Tuning a nanobody against an IraD/Gp25-like protein

An isoleucine juts from a helix of the IraD/Gp25-like domain-containing protein, close to the edge of a neighboring strand. The nanobody examined here gathers its third binding loop, CDR3, around that greasy side chain, while its CDR2 loop and framework lie along the same helix.

The target sequence is: MNGVNNRTGKRLSGVAHLRQSVSDILTTPIGSRVLVRDYGSDLFSLVDNPRDDLTRLQIIAASATALARWETRLKVRRVLVSFPEGESGCVLDIEGINKETNLPVRTGDITIYGKQL

The starting nanobody is: QVQLQESGGGLVQPGGSLRLSCAASGFTFSNVGMSWVRQAPGEGREWVSVITGDGSKTYYVDSVKGRFTIARDNVKNTLYLLMDSLKSDDTAVYYCAKFEKLSSRYFAIYWGQGTQVTVSS

Computed backbone of the complex, before any changes:
């Protein structure tokens, strides 16, 4: 079933809809959606922590559990966590298998902004 | 081949204690960050705690702080979750998770099979 692009209102194909869903879940703070308060991820509470192995593990755990809850069509296999030099926050790249097609899916450049102001 | 086998779950009364174990094989355990993740009936997965490969740093979600302790024995290749003061809300399947470091930033995720913890009066 094709989804609808949030920004354009046009129909999306299966893989494009899956990629948009992954990015939307990870970039939506839990509690920010009025009608679905538990939707999203807890990544925003983590990305201002010290950039060490513990924080990377927390980010991976938060990403994997958020996706397992809200995007059931995806089996997450790998997570890339990047900390941009000179900026707060992190950038995520998600690799997995689309359960409906059994084909690999990758969606990258998912930016979780740190505190500003 | 990577193997993660959880054990130690069971039925316990509120206020009780359990120790979960995750026996690991097929990889160099001491180099790998580990986590406990739980899934309550009808709910999504919730991560609970993480521990670094050398065991020097740990983190707990607020709902379990002060009650749960993550620990590892790098000689026996075993991860533990010591659960005290158990509540009915802790009822879930508990999964051991391995975050295999492939590079400085790139991690593969492996899950165990899970062990059931039931807290009921």
């Amino acid at each position: 079933m094709n989804g609808v692009n949030n920004r354009t209102g046009k129909r999306l194909s299966g893989v494009a809809h899956l990629r948009q869903s992954v990015s939307d879940i990870l970039t939506t703070p839990i509690g920010s959606r009025v009608l679905v308060r538990d939707y999203g991820s807890d990544l925003f509470s983590l990305v201002d922590n010290p950039r060490d192995d513990l924080t990377r593990l927390q980010i991976i755990a938060a990403s994997a559990t958020a996706l397992a809850r809200w995007e059931t069509r995806l089996k997450v296999r790998r997570v890339l966590v990047s900390f941009p030099e000179g900026e707060s926050g992190c950038v995520l790249d998600i690799e997995g298998i689309n359960k409906e097609t059994n084909l690999p899916v990758r969606t990258g450049d998912i930016t979780i902004y740190g505190k500003q102001l | 081949q990577v193997q993660l086998q959880e054990s130690g779950g069971g039925l316990v009364q509120p206020g009780g204690s359990l120790r979960l174990s995750c026996a690991a094989s097929g990889f160099t355990f001491s180099n790998v960050g580990m986590s406990w993740v739980r899934q309550a009936p009808g709910e999504g997965r919730e991560w609970v705690s993480v521990i670094t490969g050398d065991g020097s740093k740990t983190y707990y979600v607020d709902s379990v702080k002060g009650r749960f302790t993550i620990a590892r024995d790098n000689v026996k290749n075993t991860l533990y979750l010591l659960m005290d003061s158990l509540k009915s809300d802790d009822t879930a399947v508990y999964y051991c998770a391995k975050f295999e470091k492939l590079s400085s930033r790139y991690f593969a995720i492996y899950w165990g099979q899970g062990t059931q913890v039931t807290v009921s009066s």

Each mutant is compared with the parent sequence, meaning the best design up to that point. All the structures are predicted by computer, and every outcome is a calculated assessment of the interface, not a measurement. Residues are numbered sequentially along each chain, without an antibody numbering scheme.

The first mutation is F107L, in CDR3. The phenylalanine rests against the target's R56 and I60, the isoleucine above, and its backbone hydrogen bonds to that of target V79. Predicted binding is weaker, and the mutant has no reliable placement on the target. Leucine is hydrophobic too, but it may be a poor substitute for a broad, flat ring.

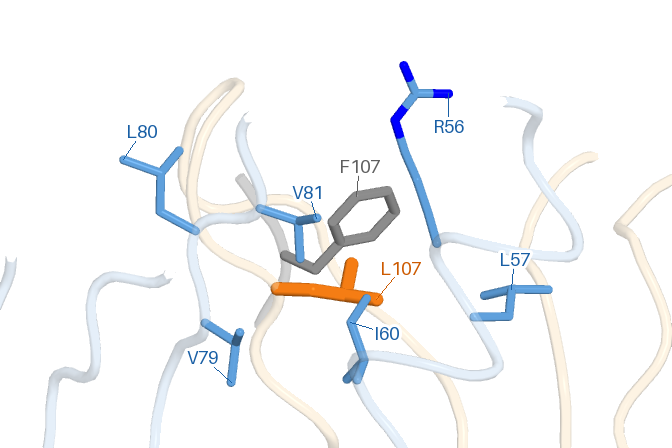
F107L laid onto the parent's pose, with the old side chain in gray, the new one in orange and target residues, including R56, I60 and V79, in blue. These views use one predicted model apiece and draw its polar contacts as dashes; the discussion ignores those that don't recur across predictions.

V50Y changes a CDR2 valine that touches L57 on the target helix. The result is a large predicted loss. No trustworthy bound structure emerges, so the cause is uncertain, though a tyrosine may simply be too big for the space between nanobody and helix.

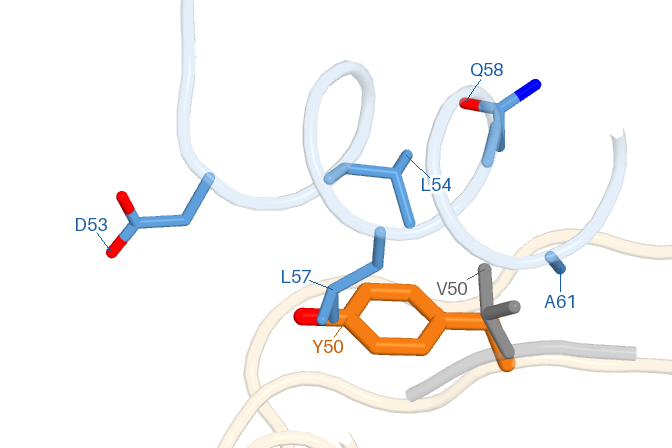
V50Y laid onto the parent's pose, near target L54, L57, Q58 and A61.

Nearby in CDR2, T52L replaces a small polar residue that leans on target L54. Predicted affinity falls sharply. The position of the bound nanobody is again unclear, leaving no contacts to explain the drop, and the starting design remains the parent sequence.

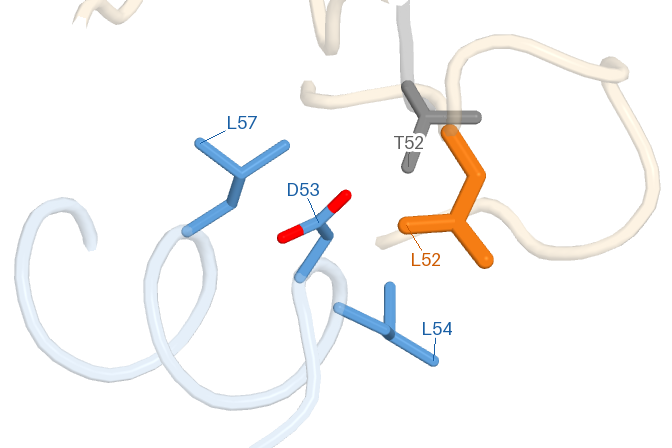
T52L beside target D53, L54 and L57.

A108D alters a CDR3 alanine that only grazes R77 and R78 on the target strand. This mutant ranks higher and becomes the parent sequence. The aspartate forms a salt bridge with R78. That pairing of opposite charges probably outweighs what disappears elsewhere: the contacts of binder L102 with target R78 and binder R105 with target S82, and a hydrogen bond from binder Y106 to target E95.

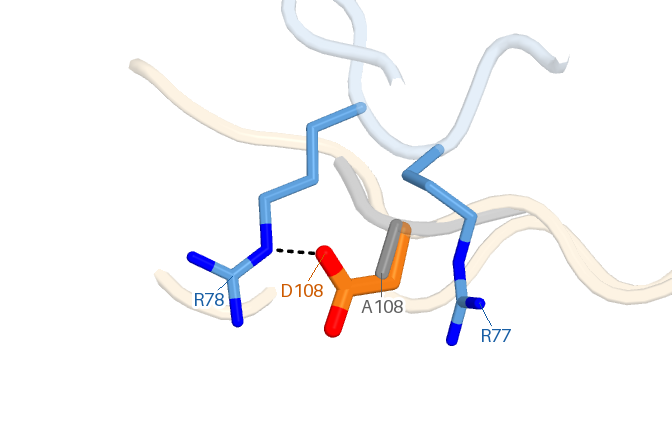
A108D with target R77 and R78.

F107L now appears on the new parent, again removing the ring that lies against target R56 and I60. Predicted affinity decreases steeply, and the complex cannot be modelled with confidence. The aspartate next door apparently does not make the ring dispensable.

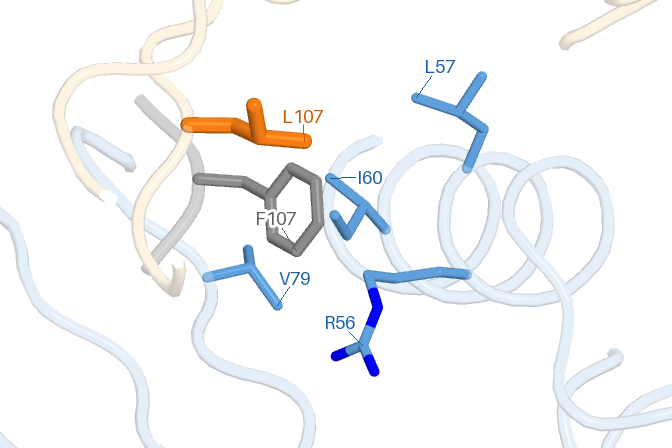
F107L among target R56, L57, I60 and V79.

R105K exchanges one positive CDR3 residue for another. In this parent, the arginine holds target V81 through a hydrogen bond between backbones. Predicted binding is essentially unchanged, so arginine stays. Lysine keeps that bond and touches target L80, while binder L102 regains target R78. A backbone bond needs no particular side chain, which may explain the tie.

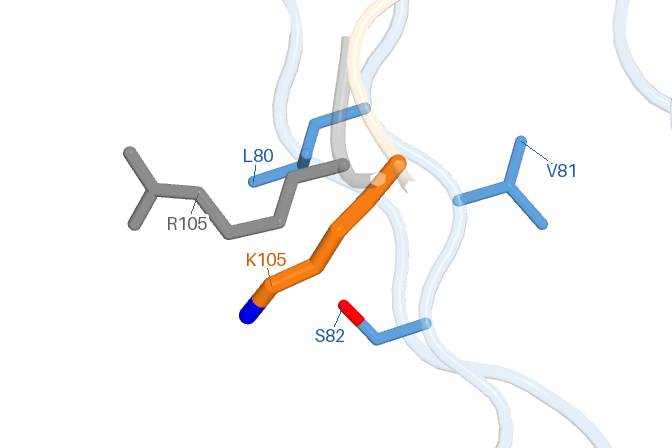
R105K alongside target L80, V81 and S82.

Y59L takes away a CDR2 tyrosine that covers target L54 and Q58. It brings a predicted loss. Leucine reaches the same residues, and binder L102 and I109 even pick up target R78 and V79, respectively, so the contacts alone do not account for the result. Perhaps a flat ring fits this stretch of helix more closely than a branched chain.

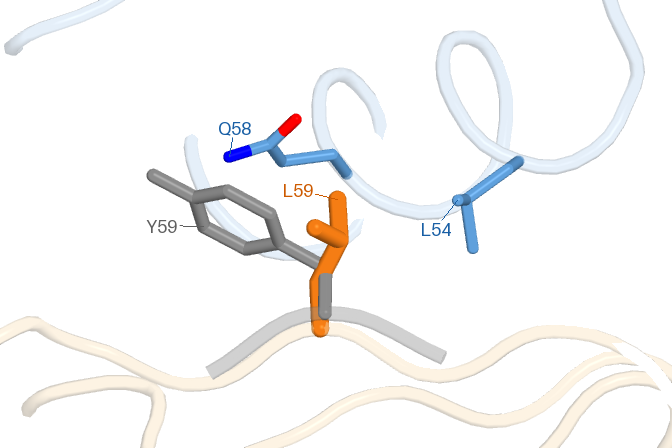
Y59L against target L54 and Q58.

I51Y puts a large aromatic residue at a CDR2 position that has only marginal contact with target L57. The mutant ranks lower. Tyrosine is just as remote, although binder T52 gains contact with target L57, and binder R105 with target V81 and S82. None of this explains a loss; the ring may instead disturb the nanobody's own packing beneath the loop.

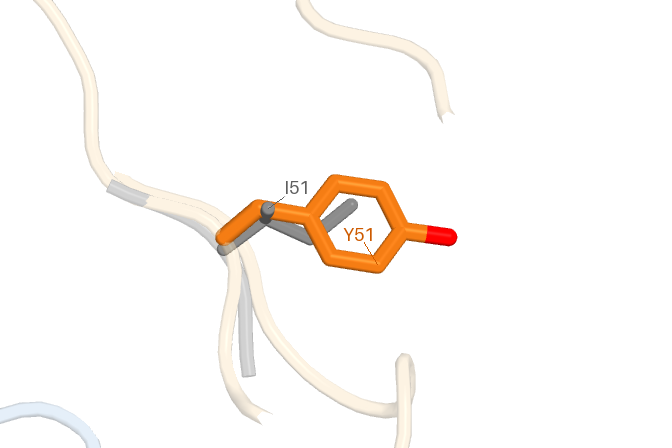
I51Y, with no target residue near enough to be drawn.

I109V shortens a CDR3 residue whose side chain meets target I60 and whose backbone pairs with that of target R77. Predicted affinity holds steady, and the parent sequence is kept. Valine preserves the backbone bond but no longer reaches I60. Elsewhere, binder L102 touches target R78, and binder E43 approaches the like-charged target D38. The backbone pairing may matter more here than the extra carbon.

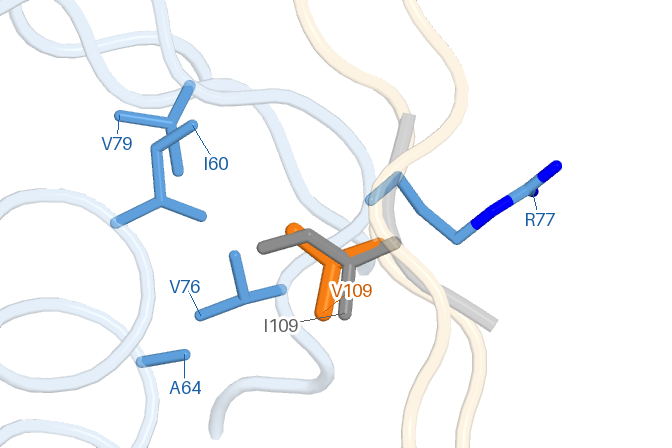
I109V near target I60, A64, R77 and V79.

F107Y adds a hydroxyl to the CDR3 ring that sits on target R56 and I60. Predicted affinity rises, and the mutation is carried forward with A108D. Tyrosine keeps those contacts and the backbone bond to target V79, with no new hydrogen bond to explain the gain. Binder L102 and I109 now meet target R78 and V79, respectively, so the loop may settle more snugly, even as binder E43 nears target D38.

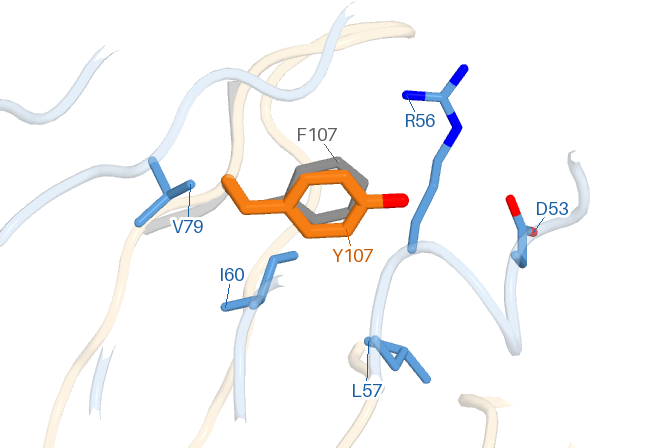
F107Y surrounded by target D53, R56, L57, I60 and V79.

Y107R swaps that tyrosine, with its hold on target R56, I60 and V79, for a long, positive side chain. The change is a predicted loss. Arginine leaves the site and merely brushes target R77 and R78. Its backbone bond to V79 is gone, as is the one between binder R105 and target V81. A positive charge is probably unwelcome between a hydrophobic isoleucine and another arginine.

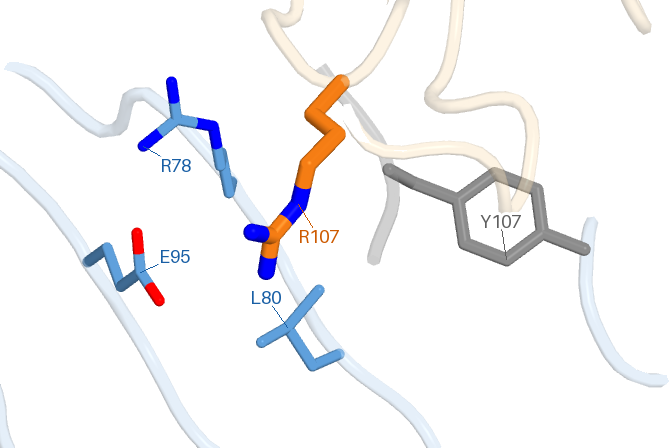
Y107R, with the parent laid onto the mutant's pose, near target R78, L80 and E95.

R105G removes a CDR3 side chain altogether. In the current parent, this arginine lies against target L80 and S82, hydrogen bonds to S82 and makes the backbone bond to V81. Predicted binding is much stronger, and this mutant becomes the parent sequence.

Glycine itself hardly meets the target, but its neighbor Y106 gains contact with target V79 and D93. Binder L102 and I109 let go of target R78 and V79, and binder K101 moves near the like-charged target R56. Since lysine at 105 makes no difference, a plausible reading is that glycine's small size or backbone freedom lets Y106 seat better. Shedding positive charge near an arginine-rich surface could also help.

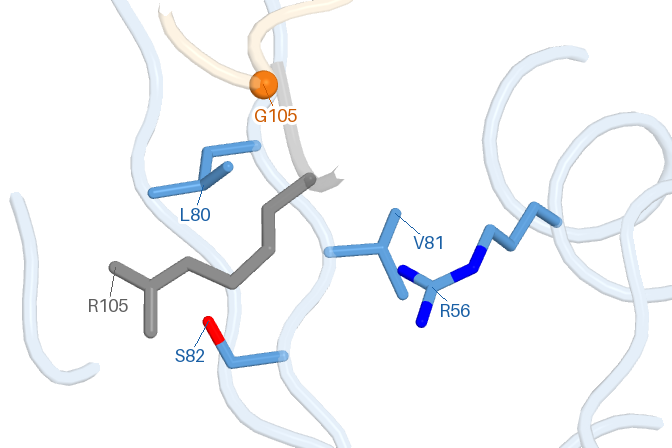
R105G with target R56, L80, V81 and S82.

Back in CDR2, K57Y replaces a lysine that forms a salt bridge with target D52 and touches target L54. The mutant ranks level with the parent and is not adopted. Tyrosine retains the L54 contact without the bridge, suggesting that this charge pair contributes little or that the ring makes up for it.

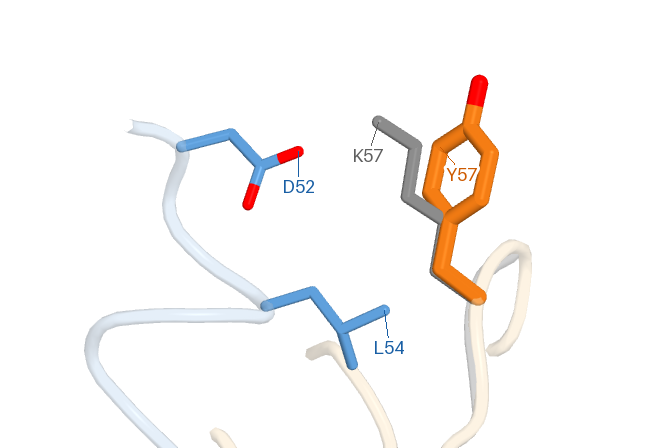
K57Y next to target D52 and L54.

Y59F strips the hydroxyl from the CDR2 ring over target L54 and Q58. There is no appreciable change in predicted affinity, and tyrosine stays. Phenylalanine makes the same contacts. Set beside the loss with leucine, this points to the aromatic ring as the useful part of the residue.

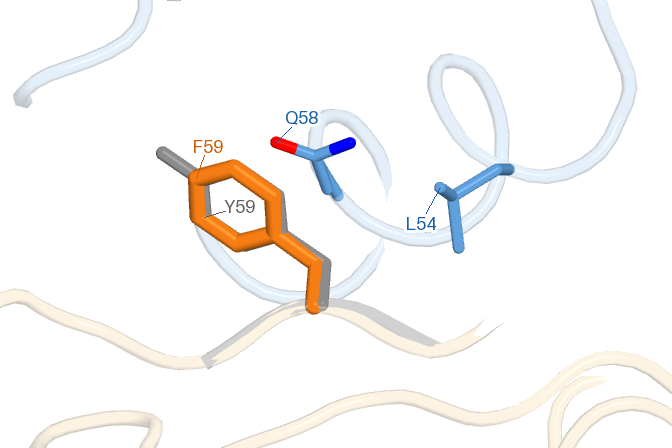
Y59F against target L54 and Q58.

Y106N puts a small amide in place of a CDR3 tyrosine that spreads across the target's R78, V79, L80, D93 and E95 and hydrogen bonds to its D93, E95 and R106. Predicted affinity decreases. Asparagine touches only R78 and L80 and makes none of those hydrogen bonds, probably because it is too short to span the strands. New interactions, including a salt bridge from binder K101 to target D53 and a backbone bond from binder G105 to target V81, do not make up the difference.

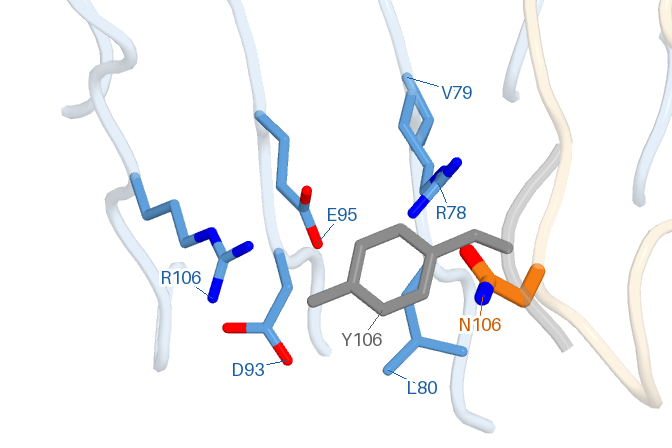
Y106N with target R78, V79, L80, D93, E95 and R106.

F99Y adds a hydroxyl to a CDR3 phenylalanine nestled among target L57, I60 and A61. Predicted binding stays about the same, as does the parent sequence. The ring keeps its hydrophobic partners, which likely explains the tolerance. Other shifts may cancel out: framework R45 and W47 lose target T65 and L46, respectively, while binder L102 regains target R78 and binder K101 moves clear of target R56.

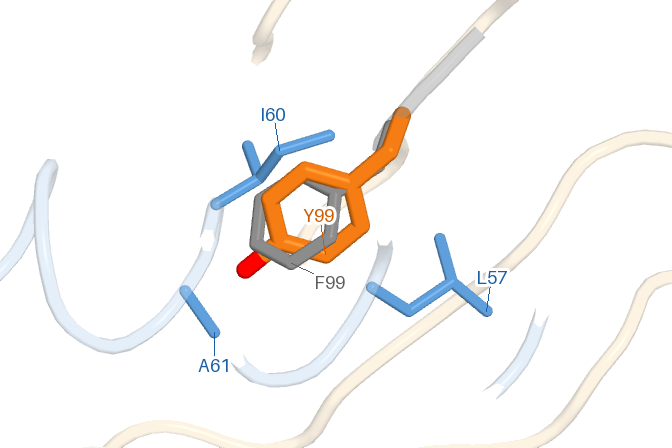
F99Y among target L57, I60 and A61.

T52L returns, replacing the CDR2 threonine beside target L54 in a parent whose CDR3 has since changed. This time predicted affinity is about level, and threonine is retained. Leucine touches target D53 and L54, binder V50 reaches target Q58, and binder K101 forms a salt bridge with D53. Leucine can evidently fit in the model, so its earlier large loss may reflect a starting interface that is more easily unsettled.

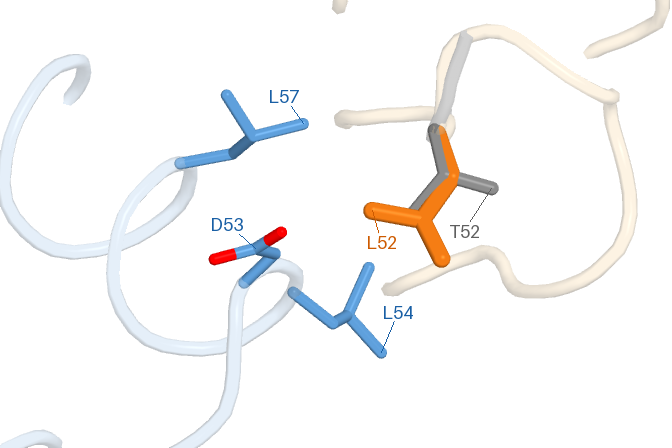
T52L near target D53, L54 and L57.

K57R keeps the positive charge of the CDR2 lysine that pairs with target D52 and rests on target L54. The mutant shows neither a predicted gain nor a loss, so lysine remains. Arginine reproduces both interactions. With tyrosine also tolerated, this position seems to accept quite different side chains that can reach L54.

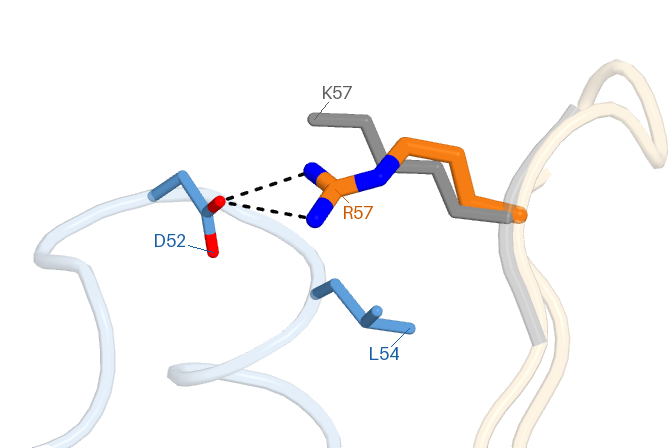
K57R next to target D52 and L54.

The best design overall carries R105G, F107Y and A108D, all in CDR3, and its predicted binding is much stronger than that of the starting nanobody.

Its sequence is: QVQLQESGGGLVQPGGSLRLSCAASGFTFSNVGMSWVRQAPGEGREWVSVITGDGSKTYYVDSVKGRFTIARDNVKNTLYLLMDSLKSDDTAVYYCAKFEKLSSGYYDIYWGQGTQVTVSS

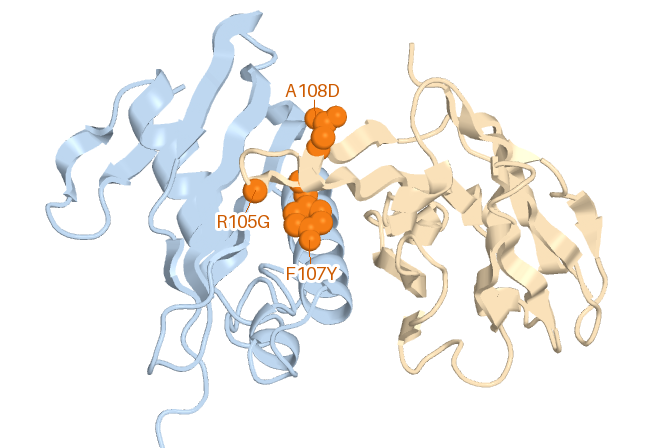
The whole final complex, with the target in pale blue, the binder in pale orange and the side chains that differ from the start as orange spheres.

The predictions favor a binder that covers the target's hydrophobic helix face while gripping the adjacent strand. Binder position 107 links the two and calls for an aromatic ring against target R56, L57 and I60, with tyrosine ahead of phenylalanine. The backbones of binder residues 107 and 109 pair with target V79 and R77. Around them, the favored residues are an aspartate at 108 to meet target R78, a tyrosine at 106 to reach target D93, E95 and R106, and a glycine at 105 that appears to help that tyrosine settle.

Along the helix, the models favor an aromatic ring at binder position 59 and a compact valine at 50, and accept either phenylalanine or tyrosine at 99. Framework V37, R45, W47 and W111 also lie against the target, although no mutant tests them. There is latitude at binder positions 57 and 109, while tolerance for leucine at 52 depends on the rest of the design. The changes the predictions advise against are bulky tyrosines at 50 or 51, a positive charge at 107, and the loss of the ring at 59, 106 or 107.